Q: A lone tyrosine sits on a loop beside the helices of this site. The target is an anti-sigma factor antagonist from a Pseudomonadota bacterium: MRWLKLPRRGVRRMNVTSRTEDGVVIVSVEGRVHRERARQFMLEAKLAIGDQWGGRVLLDCQNMTYISTAGLREVLLIAKKISRHQGRFAICTLAEGIDRAFEVIGFDQIIDIHKSSEAALASIS

The starting minibinder is: EEIDFDDFDIDLSKIDVEFVRKVFKKYVKKAGKDPKEAFLAFYRELKSNPGFTKKNLLALVLIFGDLVEFFIDDEEEEEELEELVDLVLEEISQ

In silico complex, binder last:
């Protein structure tokens, strides 16, 4: 059984996974999106989205514990690209401190942000 | 001339959060109508607060520039904004 994986040595700060649920691409980010990992986060998110920029995308931040300025900018670039393709994008389950940062800089005015994945999925359906 | 913004972090415990919130909210409202003027007015007001470090000012200006670009559909206008943002970032870095 391979669901019990050993942590990656020296780089166990960020993990990005994805799945599709009811036609929504769900990108889950775990750990810390440090500046040196922001580009990788963007690349892994792009791979997960594939050609679904005009579709429905959810960024699940339940296990994200930190995000750098560079990471914040990559989230905004993803949101902008989805918007330009007439897609729908939401973020859910931000940790309290991160949620406050997003509110302070106005991301909540252009990105749908929800406390639960269920609410986020409902908003982009 | 080129500034590496990958080192900048926004730490809410180190900035005047209520001031930042008010300034962002005030000028996001204007970005839909006049993006370049909204950006410049944002910078002037943000700069008037002496409590920001150079790194925080650079990060906030860069983020707001990206946010304003969200309201621009025209490629030429987008390039003009990006040039304006670059000029401001360079000014801050001197």
């Amino acid at each position: 059984m391979r669901w019990l994986k050993l942590p990656r040595r020296g780089v166990r700060r960020m993990n990005v996974t994805s799945r599709t649920e009811d036609g929504v691409v769900i990108v889950s980010v775990e750990g810390r999106v440090h500046r040196e990992r922001a580009r990788q986060f963007m690349l892994e998110a792009k791979l997960a989205i594939g050609d679904q920029w005009g579709g429905r995308v959810l960024l699940d931040c339940q296990n994200m514990t930190y995000i750098s300025t560079a990471g914040l900018r990559e989230v905004l670039l993803i949101a902008k690209k989805i918007s330009r393709h007439q897609g729908r994008f939401a973020i859910c389950t931000l940790a309290e401190g991160i949620d406050r940062a997003f509110e302070v800089i106005g991301f909540d005015q252009i990105i749908d942000i929800h406390k639960s994945s269920e609410a986020a999925l409902a908003s982009i359906s | 001339e080129e500034i590496d913004f990958d080192d900048f972090d926004i730490d809410l415990s180190k900035i005047d959060v209520e001031f930042v919130r008010k300034v962002f909210k005030k000028y996001v409202k204007k970005a839909g109508k006049d993006p370049k003027e909204a950006f410049l007015a944002f910078y002037r007001e943000l700069k008037s607060n002496p409590g920001f470090t150079k790194k925080n000012l650079l990060a906030l200006v860069l983020i707001f520039g990206d946010l304003v670009e969200f309201f621009i559909d025209d490629e030429e206008e987008e390039e003009e904004l990006e040039e304006l943002v670059d000029l401001v970032l360079e000014e801050i870095s001197q």

How are its variants judged?

A: Every structure and outcome here comes from computational prediction, with nothing measured in an assay.

Q: The binder's loop residue Asp7 forms a salt bridge with target Arg35. Would glutamate in its place tighten or loosen the grip?

A: Neither, the predictions suggest. Glu7 only grazes Arg35, so the bridge seems dispensable. The starting design remains the reference, the best so far.

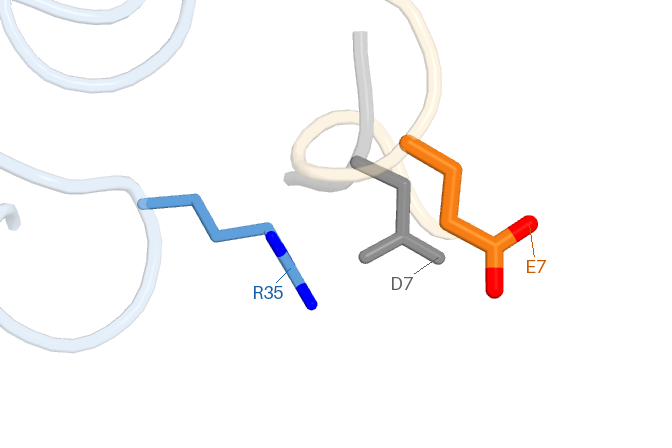
Glutamate (orange) in place of Asp7 (gray), with target Arg35 (blue). In every panel, a dashed line is a polar contact in that particular model; the text counts only contacts that most of the models share.

Q: Binder Asp6 rests against target Arg35, Val17 meets target Val104, and Glu18 has no steady partner. Does binding get worse or better with glutamate in place of Asp6, asparagine in place of Val17 and aspartate in place of Glu18?

A: Most likely neither, as modelled. Glu6 brushes target Arg35 and Ala70, Asn17 still meets Val104, and Asp18 stays free.

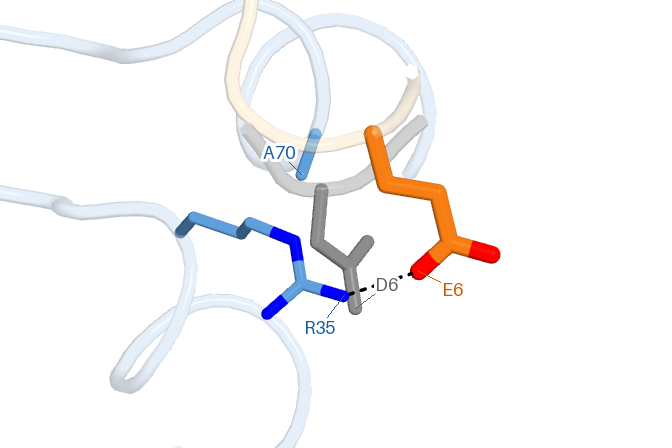
Glutamate in place of Asp6, with target Arg35 and Ala70.

Q: Is it true that glutamate in place of Asp73, a loop residue skimming target Arg84, would leave binding unaffected?

A: Yes, predicted binding is essentially unaffected. The longer acid makes the same marginal contact.

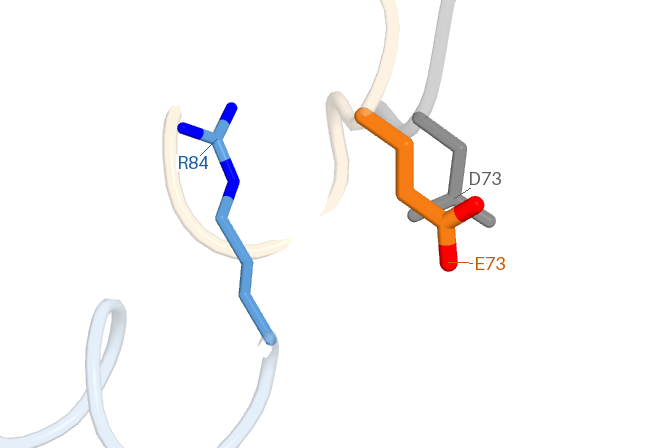
Glutamate in place of Asp73, with target Arg84.

Q: Rate phenylalanine in place of Leu12, aspartate in place of Glu18 and tryptophan in place of Val20. Leu12 touches target Arg100 and Ala101, Val20 touches target Val104, and Glu18 is free.

A: The combination hurts predicted binding. Phe12 lies against Ala101 and Val104, but Trp20 hardly meets Val104. Tryptophan may be too bulky for this spot on the first helix, though its effect isn't isolated.

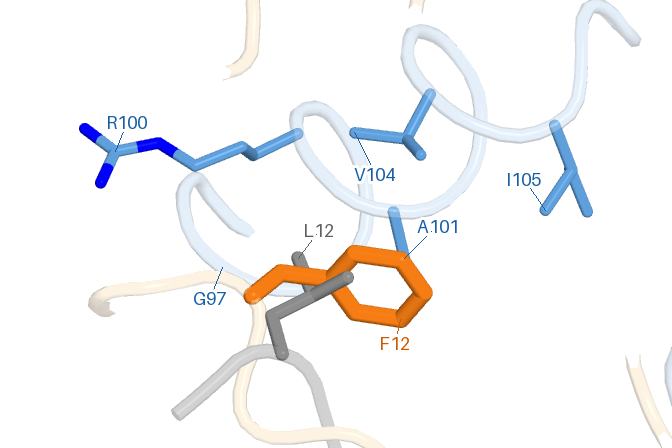
Phenylalanine in place of Leu12, with target Arg100, Ala101 and Val104.

Q: Is binding better with alanine in place of Asp7, the partner of target Arg35?

A: Not better; it is predicted to be unchanged. Ala7 has no steady contact, again suggesting that this bridge adds little.

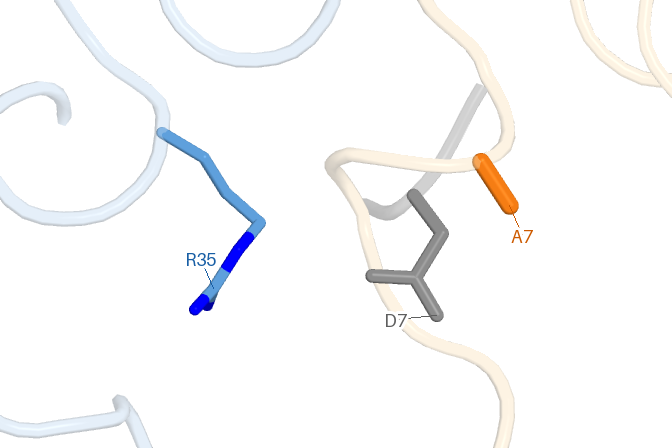
Alanine in place of Asp7, with target Arg35.

Q: The binder's loop residue Asp9 hydrogen-bonds to target Tyr66. Would glutamate in its place tighten or loosen the grip?

A: Tighten it, by prediction, and this variant becomes the reference. Glu9 lies against Tyr66, binder Phe8 meets target Thr69, and binder Glu69 bridges to target Arg73. The extra methylene may let the loop settle better.

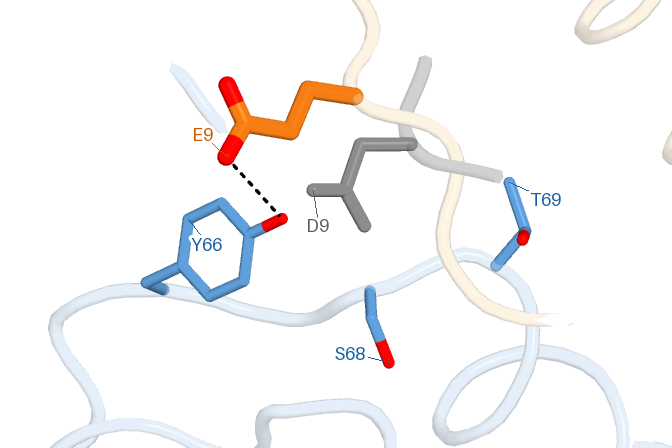
Glutamate in place of Asp9, with target Tyr66, Ser68 and Thr69.

Q: Phe70, on the binder's third helix, sits against target Ala79, Lys80 and Ile110. Is binding worse or better with tyrosine in its place?

A: Better, the predictions say, so Tyr70 joins Glu9 in the reference. Its partners are the same, leaving the gain unexplained, though a hydroxyl may suit this partly polar edge.

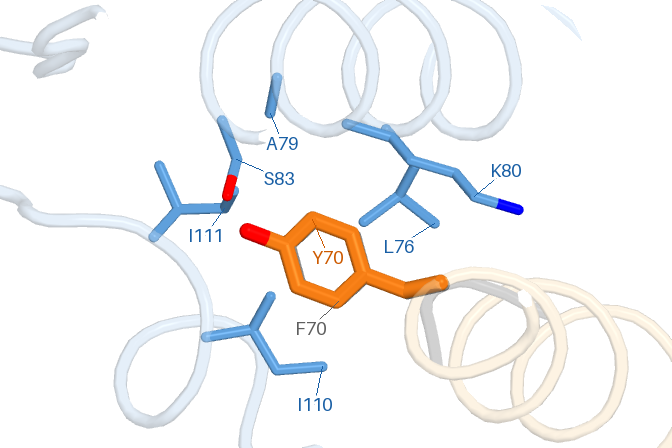
Tyrosine in place of Phe70, with target Ala79, Lys80, Ser83 and Ile110.

Q: On that helix, Ile63 touches target Thr69 and Leu72. Would glutamine in its place leave binding unaffected?

A: No, computed binding drops. Gln63 trades those partners for target Ile105. In this setting, a polar amide may compensate poorly for the lost hydrophobic packing.

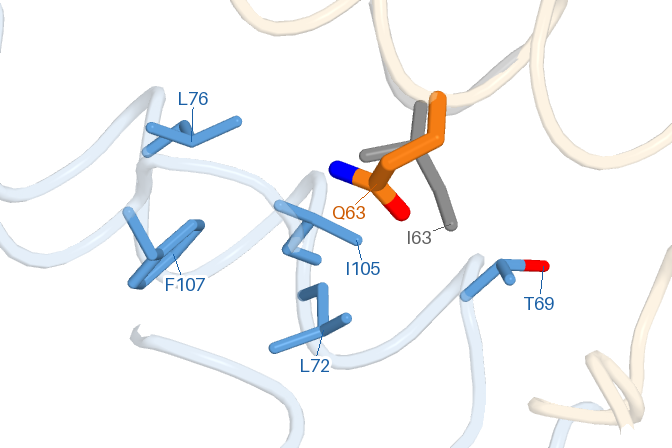
Glutamine in place of Ile63, with target Thr69, Leu72 and Ile105.

Q: Rate alanine in place of Lys14, a loop residue with no lasting target contact: helps, hurts, or neutral?

A: Neutral, as modelled. Alanine also stays clear of the target.

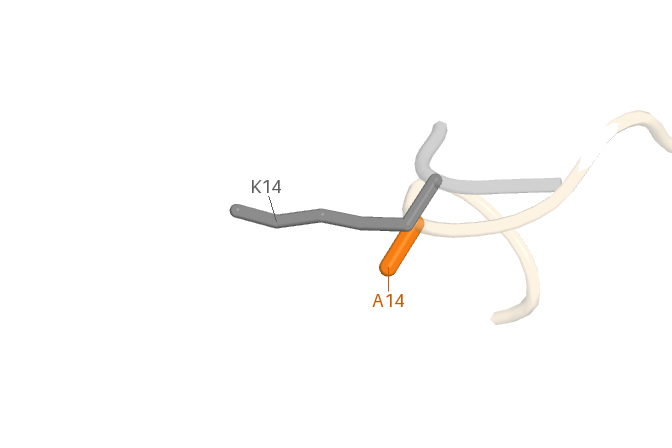
Alanine in place of Lys14, with no target residue close enough to draw.

Q: Asp66, on the binder's third helix, forms a salt bridge with target Arg73. Is binding better with glutamate in its place, or not?

A: Not. It is predicted to be worse. The bridge survives, but binder Ile63 loses target Thr69, so the added length may disturb nearby packing.

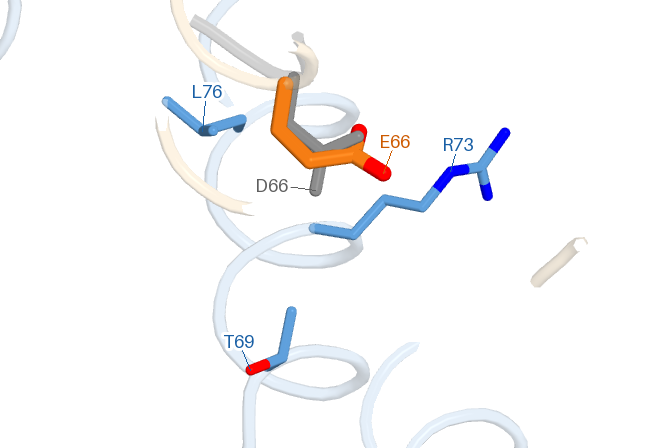
Glutamate in place of Asp66, with target Thr69, Arg73 and Leu76.

Q: Binder Phe8 grazes target Tyr66 and Thr69, Val20 meets target Val104, and Glu78 pairs with target Lys80. Would tyrosine in place of Phe8, phenylalanine in place of Val20 and tyrosine in place of Glu78 tighten or loosen the grip?

A: Loosen it greatly, by prediction. No reliable bound arrangement emerges, so contacts cannot show which substitution is responsible.

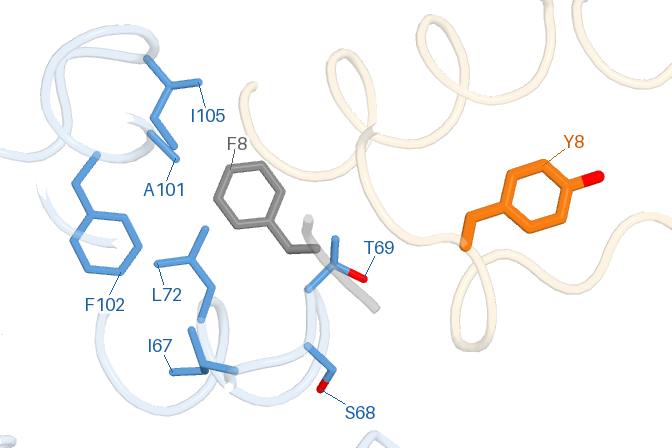
Tyrosine in place of Phe8, overlaid on the earlier pose, with target Thr69, Leu72 and Ile105.

Q: Does binding get worse or better with just leucine in place of Phe8, beside target Tyr66 and Thr69?

A: Neither is expected. Leu8 only brushes Thr69, and the ring appears unnecessary. The reference keeps Phe8.

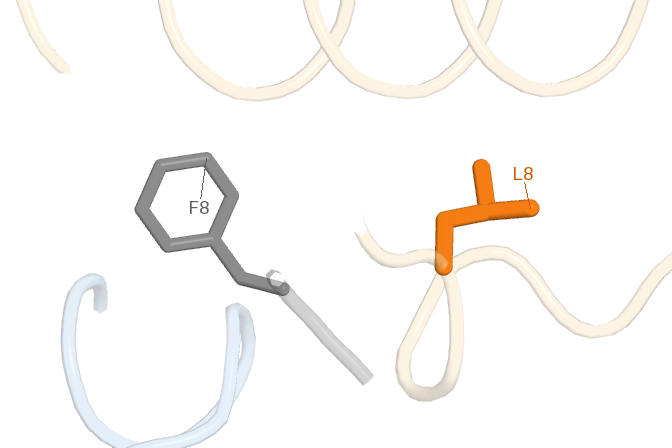
Leucine in place of Phe8, with the old binder overlaid on the new pose and no target residue close enough to draw.

Q: Glu82, on the binder's fourth helix, bridges to target Arg73. Is it true that arginine in its place would leave binding unaffected?

A: Yes, essentially, in the predictions. Two positive charges now sit close together, but a new backbone hydrogen bond between binder Asp6 and target Thr69 may offset that.

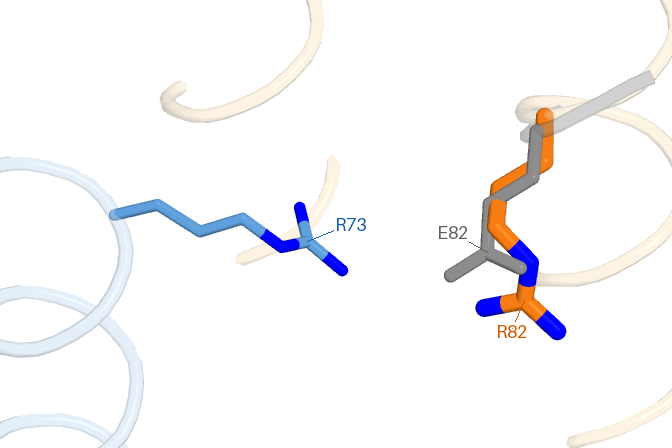
Arginine in place of Glu82, with target Arg73.

Q: Rate leucine in place of Ile63, which rests on target Thr69 and Leu72.

A: It hurts predicted binding badly. Leu63 keeps Leu72 but swaps Thr69 for target Ile105, and binder Glu82 loses its bridge to Arg73. Both side chains are hydrophobic, so shape probably matters.

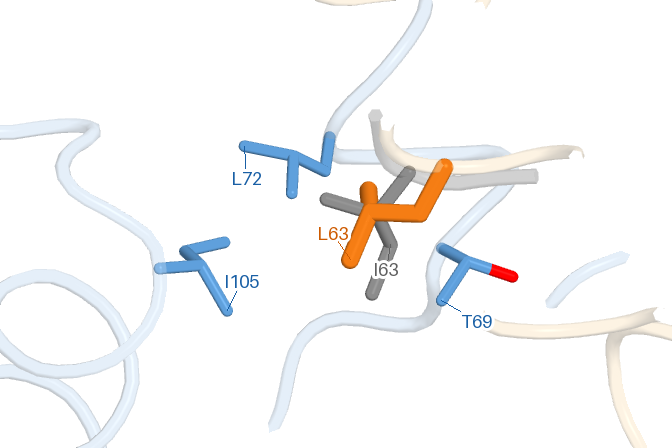
Leucine in place of Ile63, with target Thr69, Leu72 and Ile105.

Q: Is binding better with lysine in place of Asp7, alanine in place of Val20 and threonine in place of Glu78? In the reference, these respectively skim target Tyr66, touch Val104 and pair with Lys80.

A: Not better; unchanged, as computed. Lys7 and Thr78 have no steady partners, and Ala20 scarcely reaches Val104. The old contacts seem expendable, although binder Lys25 newly meets target Gln109 and may compensate.

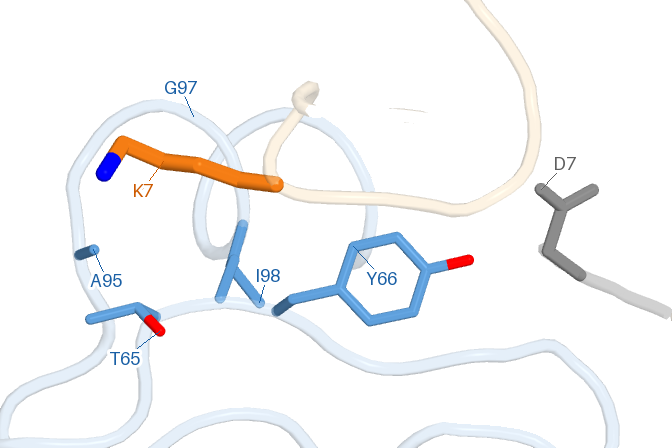
Lysine in place of Asp7, with the old binder overlaid on the new pose, near target Thr65, Tyr66 and Ile98.

Q: Binder Phe8 grazes target Tyr66 and Thr69, Leu12 touches target Arg100 and Val104, and Ile63 meets target Thr69 and Leu72. Would leucine in place of Phe8, phenylalanine in place of Leu12 and glutamine in place of Ile63 tighten or loosen the grip?

A: Tighten it, the predictions say, and all three enter the reference. Phe12 covers target Ala101, Val104 and Ile105, and Gln63 also meets Ile105. Leu8 makes a backbone hydrogen bond with Thr69, while binder Glu9 bonds to that threonine's backbone and side chain. Salt bridges to target Glu103 and Arg73 are lost.

Alone, Leu8 is neutral and Gln63 harmful, and Phe12 appears in an earlier losing combination. The substitutions may therefore cooperate to reseat the loop, and none can take sole credit.

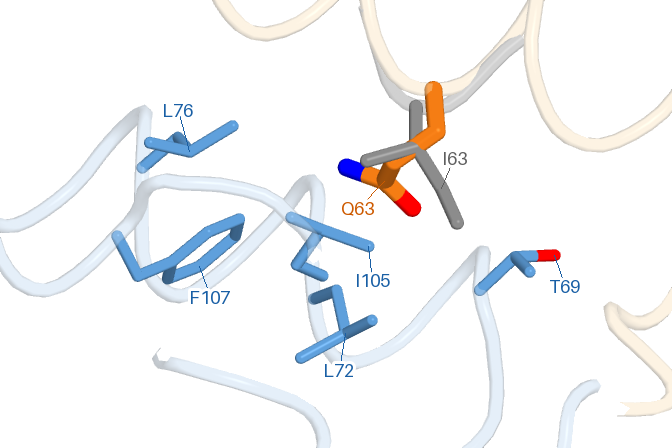
Glutamine in place of Ile63, with target Thr69, Leu72 and Ile105.

Q: Besides Phe12 on that hydrophobic patch, binder Glu69 has a backbone hydrogen bond with target Lys80, and Asp73 bridges to target Arg84. Would methionine in place of Phe12, glutamine in place of Glu69 and tyrosine in place of Asp73 leave binding unaffected?

A: No, predicted binding drops sharply, and the binder shifts. Met12 only grazes Val104, and Glu9 loses its hold on target Ser68 and Thr69. Gln69 keeps the backbone bond, while Tyr73 lies against Arg84 and hydrogen-bonds to target Ser83. Losing the Phe12 ring, the salt bridge or both may be responsible.

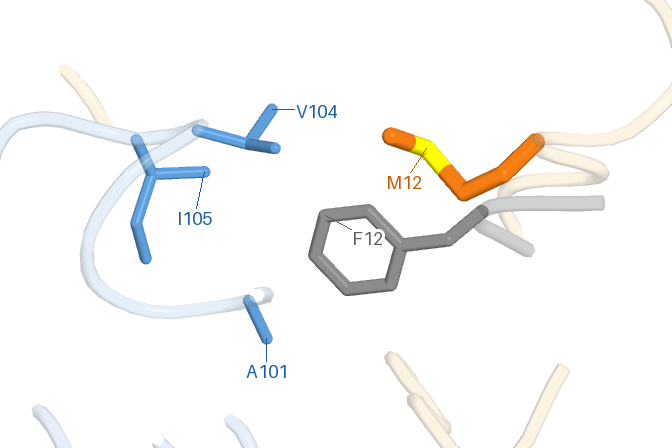
Methionine in place of Phe12, with target Ala101, Val104 and Ile105.

Q: Which design is best overall?

A: The one carrying Leu8, Glu9, Phe12, Gln63 and Tyr70. It has a confidently modelled interface and is predicted to bind far better than the start: EEIDFDDLEIDFSKIDVEFVRKVFKKYVKKAGKDPKEAFLAFYRELKSNPGFTKKNLLALVLQFGDLVEYFIDDEEEEEELEELVDLVLEEISQ

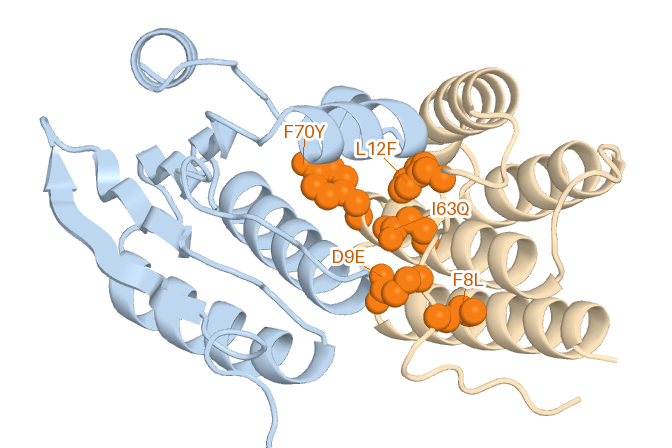
The final complex, with the target pale blue, the binder pale orange and the substituted side chains as orange spheres.

Q: What does this target want from a binder?

A: The predictions favor hydrophobic cover for target Ala101, Val104, Ile105 and Ile110, supplied by binder Phe12, Phe24, Leu67, Tyr70 and Phe71, though only positions 12 and 70 among these are varied. Tyrosine is preferred to phenylalanine at 70. Acids face target Arg73, Lys80 and Arg84, but length can matter as much as charge: binder position 66 favors aspartate, whereas position 9, beside target Thr69, favors glutamate. Binder positions 7, 14 and 82 tolerate the changes tried.

The predictions disfavor replacing binder Ile63 alone with leucine or glutamine, yet favor glutamine there alongside Leu8 and Phe12. They also argue against large aromatics at 20, and against losing Phe12 and Asp73 together, although both warnings rest on combined substitutions.